# Fitting a nanobody to a cold-shock protein

How can a binder cover exposed aromatic rings while also satisfying the charged groups around them? That is the problem posed by this cold-shock protein from Sphingomonadaceae, whose strands display phenylalanine and tyrosine amid lysine, arginine and acidic residues.

The target, possibly one domain of the protein: MPVGTVKFFNESKGYGFIAPDGGGQDAFVHITAVERAGMQTLRENQRVAYDLEEDRRGKMAAGNLRAADDAAGGEAETDQASNDSEAE

The starting nanobody: QVQLVESGGGLVQAGGSLRLSCTASGYISSIDILAWYRQAPGKERELVAAITSEGYTTYADSVKGRFTISRDNTKNTVSLQMDSLKPEDTAVYYCNADRIYGRDPDGADFWGQGTQVTVSS

Modelled complex:
């Protein structure tokens, strides 16, 4: 799964490019893929993981976006089994 | 509607240079991405270079440092300066214009008819 850095994202036009780690050709990304991932936009220098997918035009584009740090296992939400201290 | 016409192809010796031009009829200012693709015999068409309306450029690794894409919105023209040409650059080169329609992931794109570039050794 490629990981890369957002080179720019034009919010008003709804597209941008991601530069892959390790080199290679930048990946086009459309705002619909961003929104499908639960994000509202991308920011310059943001780190993302993505898949290259063929769109309906036959061109490759980034999809399945997620934060690159999630591959490292996570951020926790703190889960507190609460307490009850009292429990009985 | 946008129509694209390429020019500037031809035969050149290895190490030489060519400049491709692509002129759009219609409203090129509505085009978000202008690009050059190429297709060699027996190969899939590949992206060579692209330039956005903001001026961001990207290149295939095989052409970085040798090819330069530019656009002139005043003349509705995108150009590809190709230097240090190699026989491996032999292909039909196509101009592509891409309009991004907000939330429509399919957008609309337009292709030229292609221009042949042949690099002899």
């Amino acid at each position: 799964m490629p990981v890369g850095t957002v080179k720019f994202f034009n919010e008003s036009k709804g597209y941008g490019f991601i530069a892959p780690d390790g080199g290679g050709q930048d990946a086009f990304v459309h705002i619909t893929a961003v929104e499908r991932a639960g994000m509202q936009t991308l920011r310059e220098n943001q780190r993302v993981a993505y898949d290259l997918e063929e769109d309906r035009r036959g061109k490759m584009a980034a999809g399945n976006l997620r934060a690159a740090d999630d591959a490292a296992g996570g951020e926790a939400e703190t889960d507190q089994a609460s307490n009850d201290s009292e429990a009985e | 509607q946008v129509q694209l016409v390429e020019s500037g192809g031809g035969l050149v010796q290895a190490g030489g240079s060519l400049r491709l031009s692509c002129t759009a009829s219609g409203y090129i200012s509505s085009i978000d991405i202008l690009a050059w693709y190429r297709q060699a015999p027996g190969k899939e068409r590949e992206l060579v270079a692209a330039i956005t309306s903001e001026g961001y450029t990207t290149y295939a690794d095989s052409v970085k440092g040798r090819f330069t894409i530019s656009r002139d919105n005043t003349k509705n023209t995108v150009s590809l300066q190709m230097d240090s040409l190699k026989p491996e650059d032999t292909a039909v080169y196509y101009c592509n214009a891409d309009r991004i329609y907000g939330r429509d992931p399919d957008g609309a794109d337009f292709w030229g008819q292609g221009t042949q570039v042949t690099v002899s050794s």

Residues are numbered sequentially along each chain, without an antibody numbering scheme. All structures and binding effects here are computed; none is measured.

At the start, the binder's three CDR loops surround the target's Phe8, Tyr15, Phe17 and Phe28, while acidic CDR3 residues pair with the target's Arg56, Arg57 and Lys59. Each mutant is made from, and compared with, the best design so far, called the incumbent.

## T58I

What happens when Thr58 in the binder's CDR2 becomes isoleucine? The mutation is predicted to be neutral, and the incumbent stays. Threonine rests against the target's Asp26 and hydrogen-bonds to it. Isoleucine loses that bond but keeps the contact and reaches the target's Phe17, apparently an even trade.

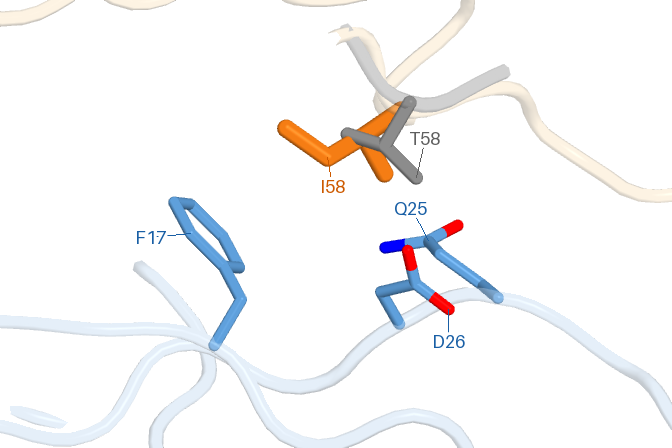
T58I near the target's Phe17, Gln25 and Asp26, with the old side chain gray, the new one orange and target residues blue. In every panel, a dashed line is a polar contact in that particular model; the text follows the consensus of the predictions, so the two can differ.

## D98Y/I100V/R103Y

How do these three CDR3 mutations fare together? The mutant scores level with the incumbent and is set aside. The binder's Tyr98 exchanges salt bridges with the target's Arg57 and Lys59 for packing against its Phe28 and Arg57. Val100, like isoleucine, covers the target's Tyr15 and Phe28. Tyr103 stays against the target's Ile31 and Glu35, with a hydrogen bond to Glu35 replacing the salt bridge. Individual gains and losses could be cancelling.

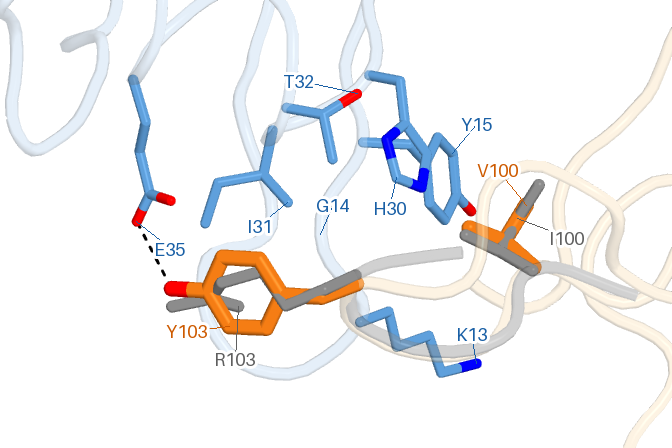
I100V and R103Y with the target's Tyr15, His30, Ile31 and Glu35.

## G102R

What does arginine do in place of the binder's Gly102, in CDR3? Predicted affinity increases, making this mutant the incumbent. Glycine offers a backbone hydrogen bond to the target's His30. Arginine bonds to the backbone of the target's Glu11 and lies along its Ser12, Lys13 and Ile31, while the binder's Tyr101 takes over the His30 bond. The long side chain's reach probably outweighs the binder's Arg103 losing its Ile31 contact and Glu35 salt bridge.

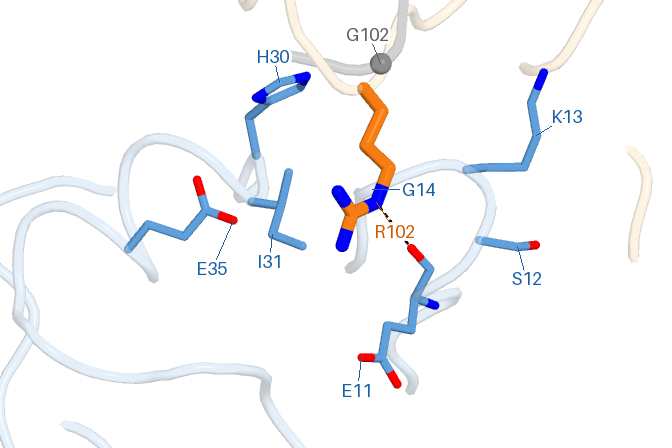
G102R among the target's Glu11, Ser12, Lys13, His30 and Ile31.

## D104R

How does the binder respond to a charge reversal at CDR3 position 104? Predicted affinity is essentially unchanged, so the mutation is not kept. Aspartate only grazes the target's His30. Arginine bonds to it through the backbone, making no evident use of the new charge, and the binder's Asp106 gains contact with the target's Arg57.

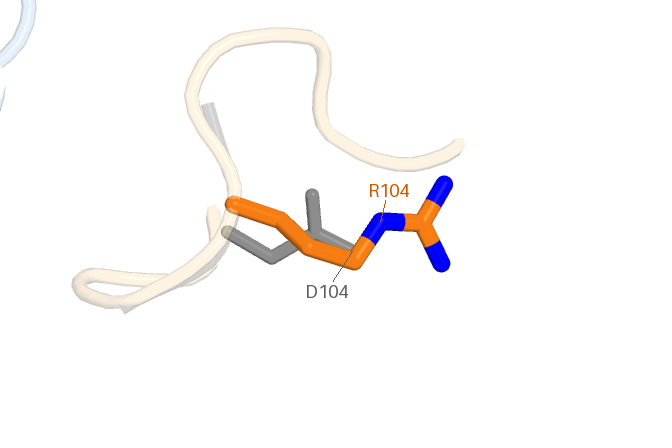
D104R, with no target residue close enough to be drawn.

## S53R

What follows when the binder's Ser53, in CDR2, becomes arginine? The mutant scores about the same as the incumbent, which remains. Both side chains merely brush the target's Tyr15, so the added length and charge seem to find no partner. The binder's Glu54 gains contact with the target's Phe8, to no clear benefit.

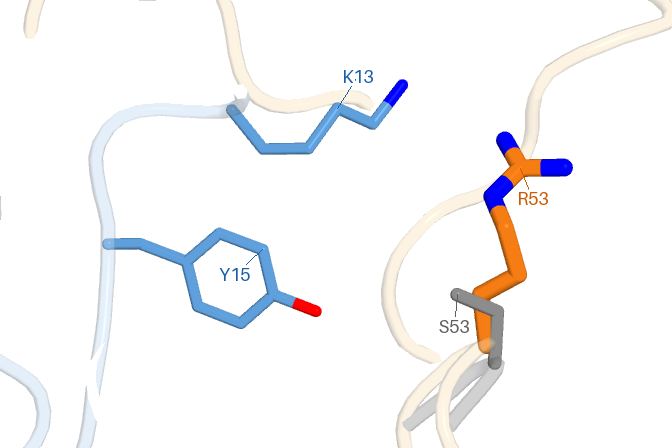
S53R beside the target's Lys13 and Tyr15.

## G107D

What is the effect of aspartate at the binder's Gly107, in CDR3? It is predicted to be neutral and is left behind. Glycine has no lasting contact with the target, and aspartate only skims the target's Arg57, forming no salt bridge. The binder's Asp106 loses a backbone hydrogen bond to that arginine.

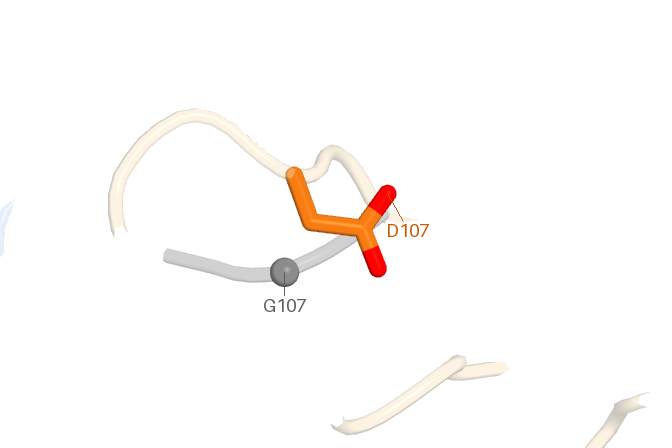
G107D, with no target residue near enough to appear.

## Y56P/T58W/Y59N

What comes of changing three CDR2 residues at once? The mutant scores far below the incumbent and is discarded. The binder's Tyr56 lies against the target's Lys7, Phe8 and Phe17 and hydrogen-bonds to its Asp26; proline keeps none of this. Trp58 touches the target's Lys7 and Asp26 without threonine's hydrogen bond, and Asn59 loses a faint contact with the target's Gln25. The binder's Glu54 and Asp61 also lose their bonds to the target's Tyr15 and Gly24, respectively. Removing the Tyr56 ring is a plausible cause, but no mutant isolates it.

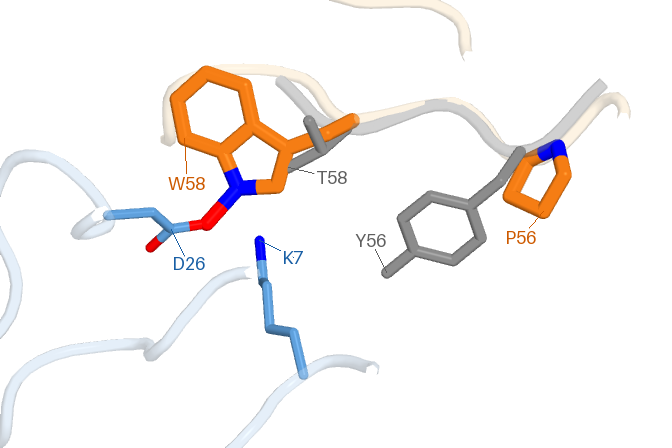
T58W and Y56P near the target's Lys7 and Asp26, with the old binder laid onto the new pose.

## Y59L

How does leucine compare with the binder's Tyr59, in CDR2? Predicted affinity holds steady, and the incumbent stands. Either residue makes only glancing contact with the target's Gln25, suggesting that the ring and hydroxyl contribute little here.

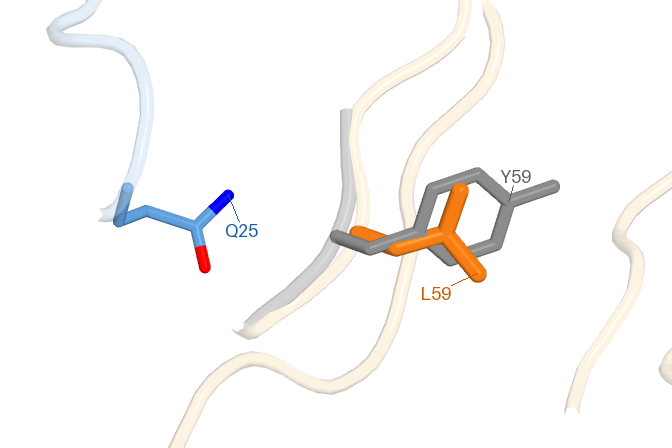
Y59L next to the target's Gln25.

## S53M

What does methionine do at the binder's position 53? This CDR2 mutation is predicted to be neutral and is not adopted. Like serine and arginine, methionine hardly reaches the target's Tyr15. Small polar, charged and hydrophobic side chains all score alike, as expected at the fringe of an interface.

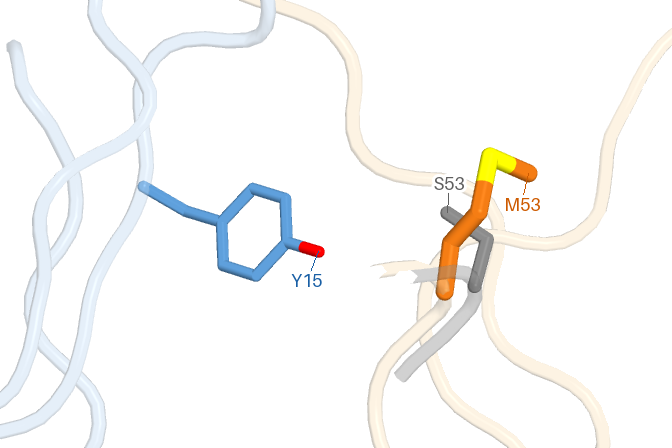
S53M beside the target's Tyr15.

## T58G

What happens when the binder's Thr58 becomes glycine? Predicted affinity decreases, and the mutation is dropped. Both the hydrogen bond and the packing with the target's Asp26 disappear. Since isoleucine is tolerated without that bond, filling this space probably matters more than supplying a hydroxyl, though glycine may also loosen CDR2.

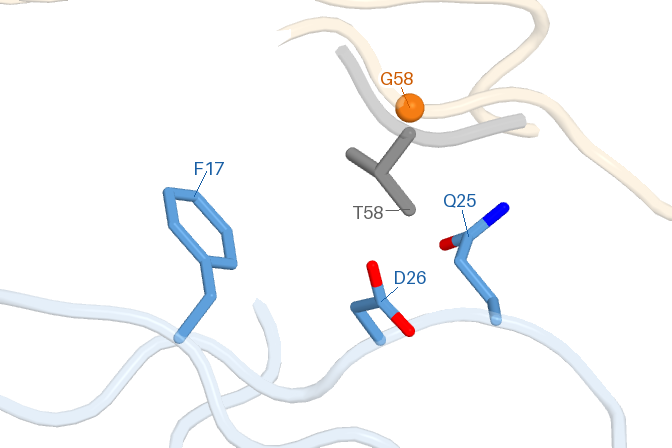
T58G near the target's Phe17, Gln25 and Asp26.

## E54G/D104R/G107D

How does a CDR2 glycine fare alongside two CDR3 mutations already tried singly? The combination is predicted to be beneficial, and all three pass into the new incumbent. The binder's Gly54 gives up glutamate's hydrogen bonds to the target's Asn10 and Tyr15, and Arg104 has no stable contact. The binder's Asp107 takes over from Asp106 in making a backbone bond to the target's Arg57, while Arg102 leaves the target's Lys13.

These contacts do not explain the gain. D104R and G107D are each neutral alone, so either E54G or an interplay among the mutations could be responsible.

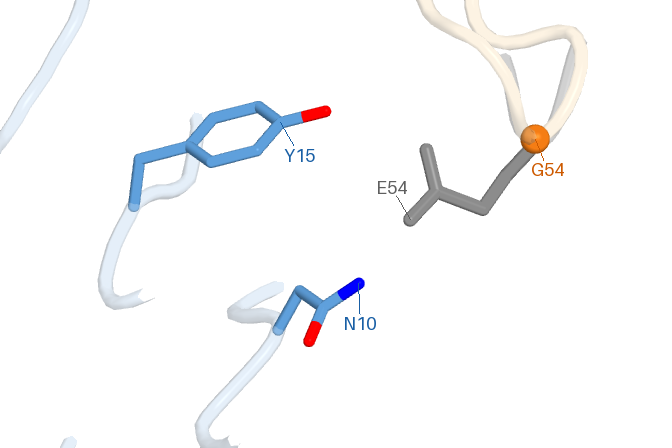
E54G near the target's Asn10 and Tyr15.

## I33S

What is the result of putting serine at the binder's Ile33, in CDR1? Predicted affinity decreases sharply, so isoleucine stays. It nestles against the target's Tyr15, Phe17 and Phe28, where a small polar residue would probably leave a gap. The mutant cannot be placed reliably on the target, so its contacts are unknown.

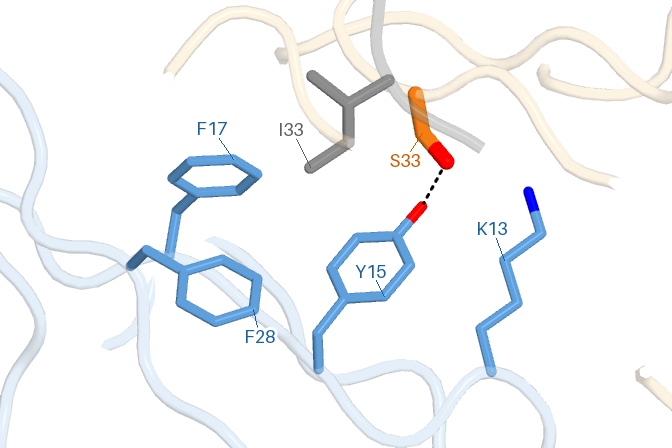
I33S with the target's Lys13, Tyr15, Phe17 and Phe28.

## I100N

How does asparagine serve in place of the binder's Ile100, in CDR3? It is predicted to be strongly deleterious and is rejected. Isoleucine covers the target's Tyr15 and Phe28, whereas asparagine makes no persistent contact, and the binder's Thr52 loses touch with the target's Phe8. The two side chains are similar in size, which points to polarity as the problem.

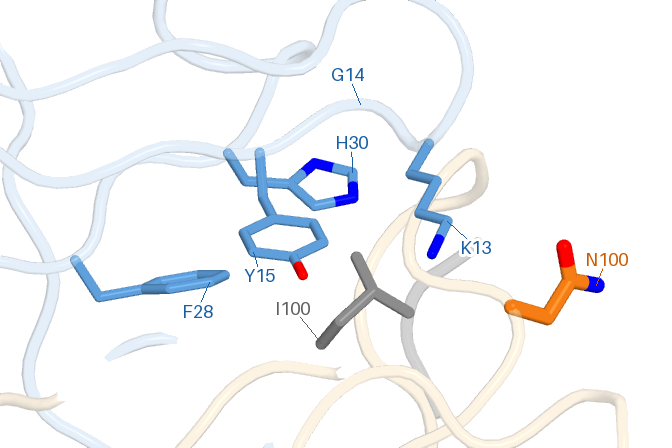
I100N with the target's Tyr15, Phe28 and His30.

## I100R

What about arginine at the same binder position? This mutant scores far below the incumbent and is not kept. Its binding arrangement is too uncertain to show what replaces isoleucine's contacts with the target's Tyr15 and Phe28. Arginine can stack on rings, but the results with asparagine and, in combination, valine suggest that this spot prefers a compact hydrophobic group.

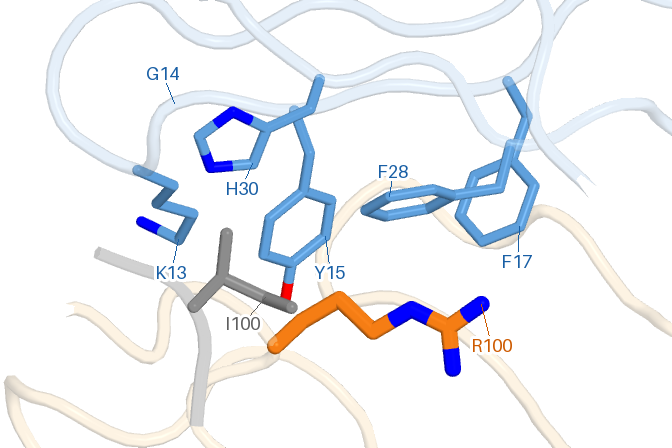
I100R with the target's Tyr15, Phe17, Phe28 and His30.

## Y101F

What changes when the binder's Tyr101, in CDR3, loses its hydroxyl? Predicted affinity stays about level, and tyrosine is retained. The hydrogen bond to the target's His30 comes from the backbone, so phenylalanine makes it too. Elsewhere, the binder's Tyr56 gains packing against the target's Asp26, while Thr52 withdraws from the target's Phe8 and Tyr15.

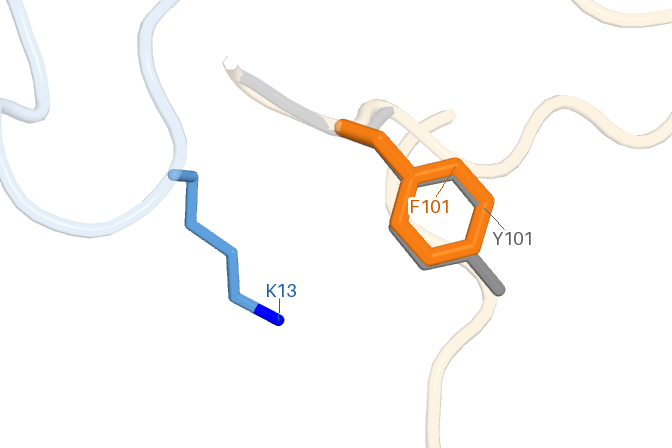
Y101F near the target's Lys13.

## R102G

What happens when the binder's Arg102 reverts to glycine in the current background? The reversion is predicted to be deleterious, and arginine remains. Its bond to the backbone of the target's Glu11 and its contact with Ile31 vanish, and Gly102 reclaims the bond to the target's His30 from the binder's Tyr101. The binder's Asp106 and Asp107 also release the target's Arg56 and Arg57, respectively, so Arg102 may help position the wider loop.

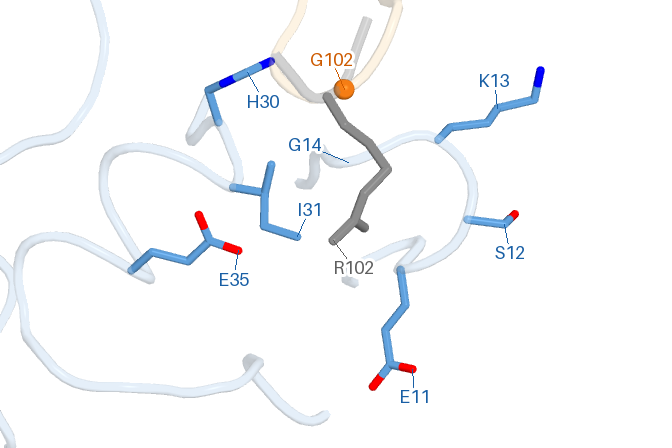
R102G among the target's Glu11, Lys13, His30 and Ile31.

## P105V

How does valine compare with the binder's Pro105, in CDR3? The mutant scores above the incumbent and replaces it. Proline sits against the target's His30 and Thr32, whereas valine only grazes its Arg56. The binder's Arg104 now lies against His30 and forms a salt bridge with the target's Asp55, although it also nears the like-charged Arg57. The binder's Asp106 loses contact with Arg56, and Asp107 its bond to Arg57. The gain seems indirect: removing proline's backbone constraint may let the neighbouring arginine reach a partner.

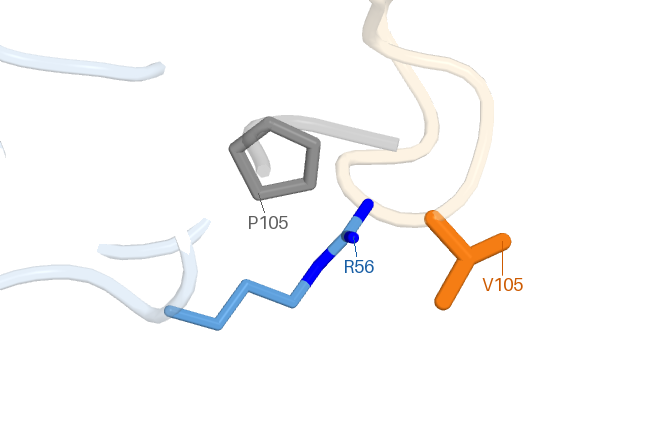
P105V near the target's Arg56, with the old binder laid onto the new pose.

## I33W

What does tryptophan do at the binder's Ile33, in CDR1? Predicted affinity decreases steeply, and the incumbent is kept. Tryptophan touches the target's Phe17 but loses its Tyr15 and Phe28, and the binder's framework Trp111 parts from the target's Lys59. Taken with the serine result, this suggests that shape matters as well as hydrophobicity.

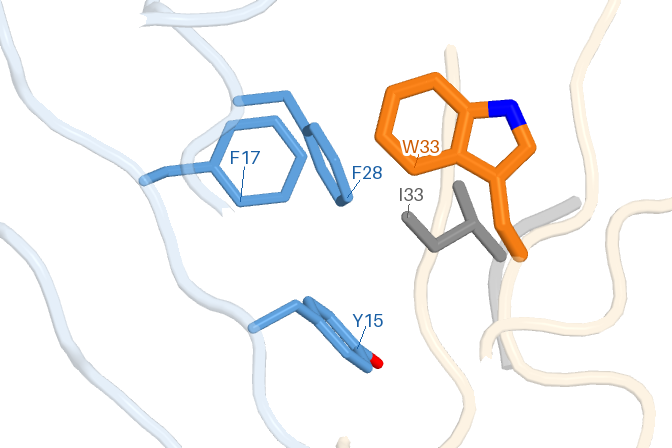
I33W with the target's Tyr15, Phe17 and Phe28.

## What this target wants

The best design carries E54G/G102R/D104R/P105V/G107D and scores far above the start, with moderate confidence in its predicted interface.

Its sequence: QVQLVESGGGLVQAGGSLRLSCTASGYISSIDILAWYRQAPGKERELVAAITSGGYTTYADSVKGRFTISRDNTKNTVSLQMDSLKPEDTAVYYCNADRIYRRRVDDADFWGQGTQVTVSS

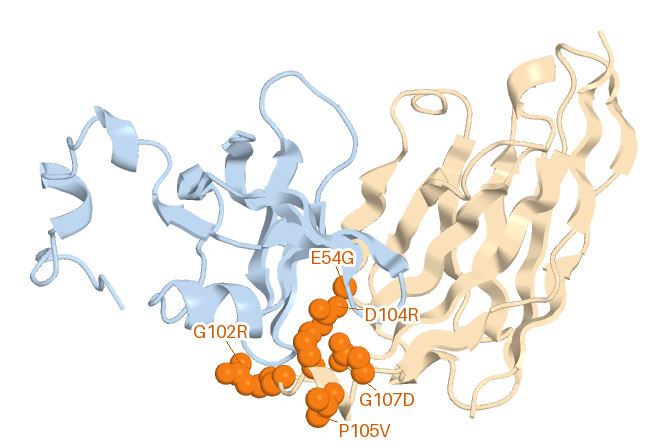
The final complex, with the target pale blue, the binder pale orange and side chains that differ from the start as orange spheres.

The predictions favor branched, medium-sized hydrophobic residues at binder positions 33 and 100, covering the target's Tyr15, Phe17 and Phe28. The binder's Tyr56 extends this cover to Phe8, though its importance is not tested alone. Position 58 favors threonine or isoleucine against the target's Asp26.

At the rim, the predictions favor the binder's Arg102, reaching the target's Glu11 backbone and Ile31, and valine over proline at 105, with Arg104 pairing with the target's Asp55. The binder's Asp32 pairs with the target's Lys13, and Asp98 and Asp109 with Lys59, but none is tested singly. Binder positions 53, 59 and 101 tolerate the single substitutions tried.

The changes to avoid, by these predictions, are polar or charged residues at binder position 100, a small polar or very bulky residue at 33, glycine at 58 or 102, and the combined Y56P/T58W/Y59N change to CDR2.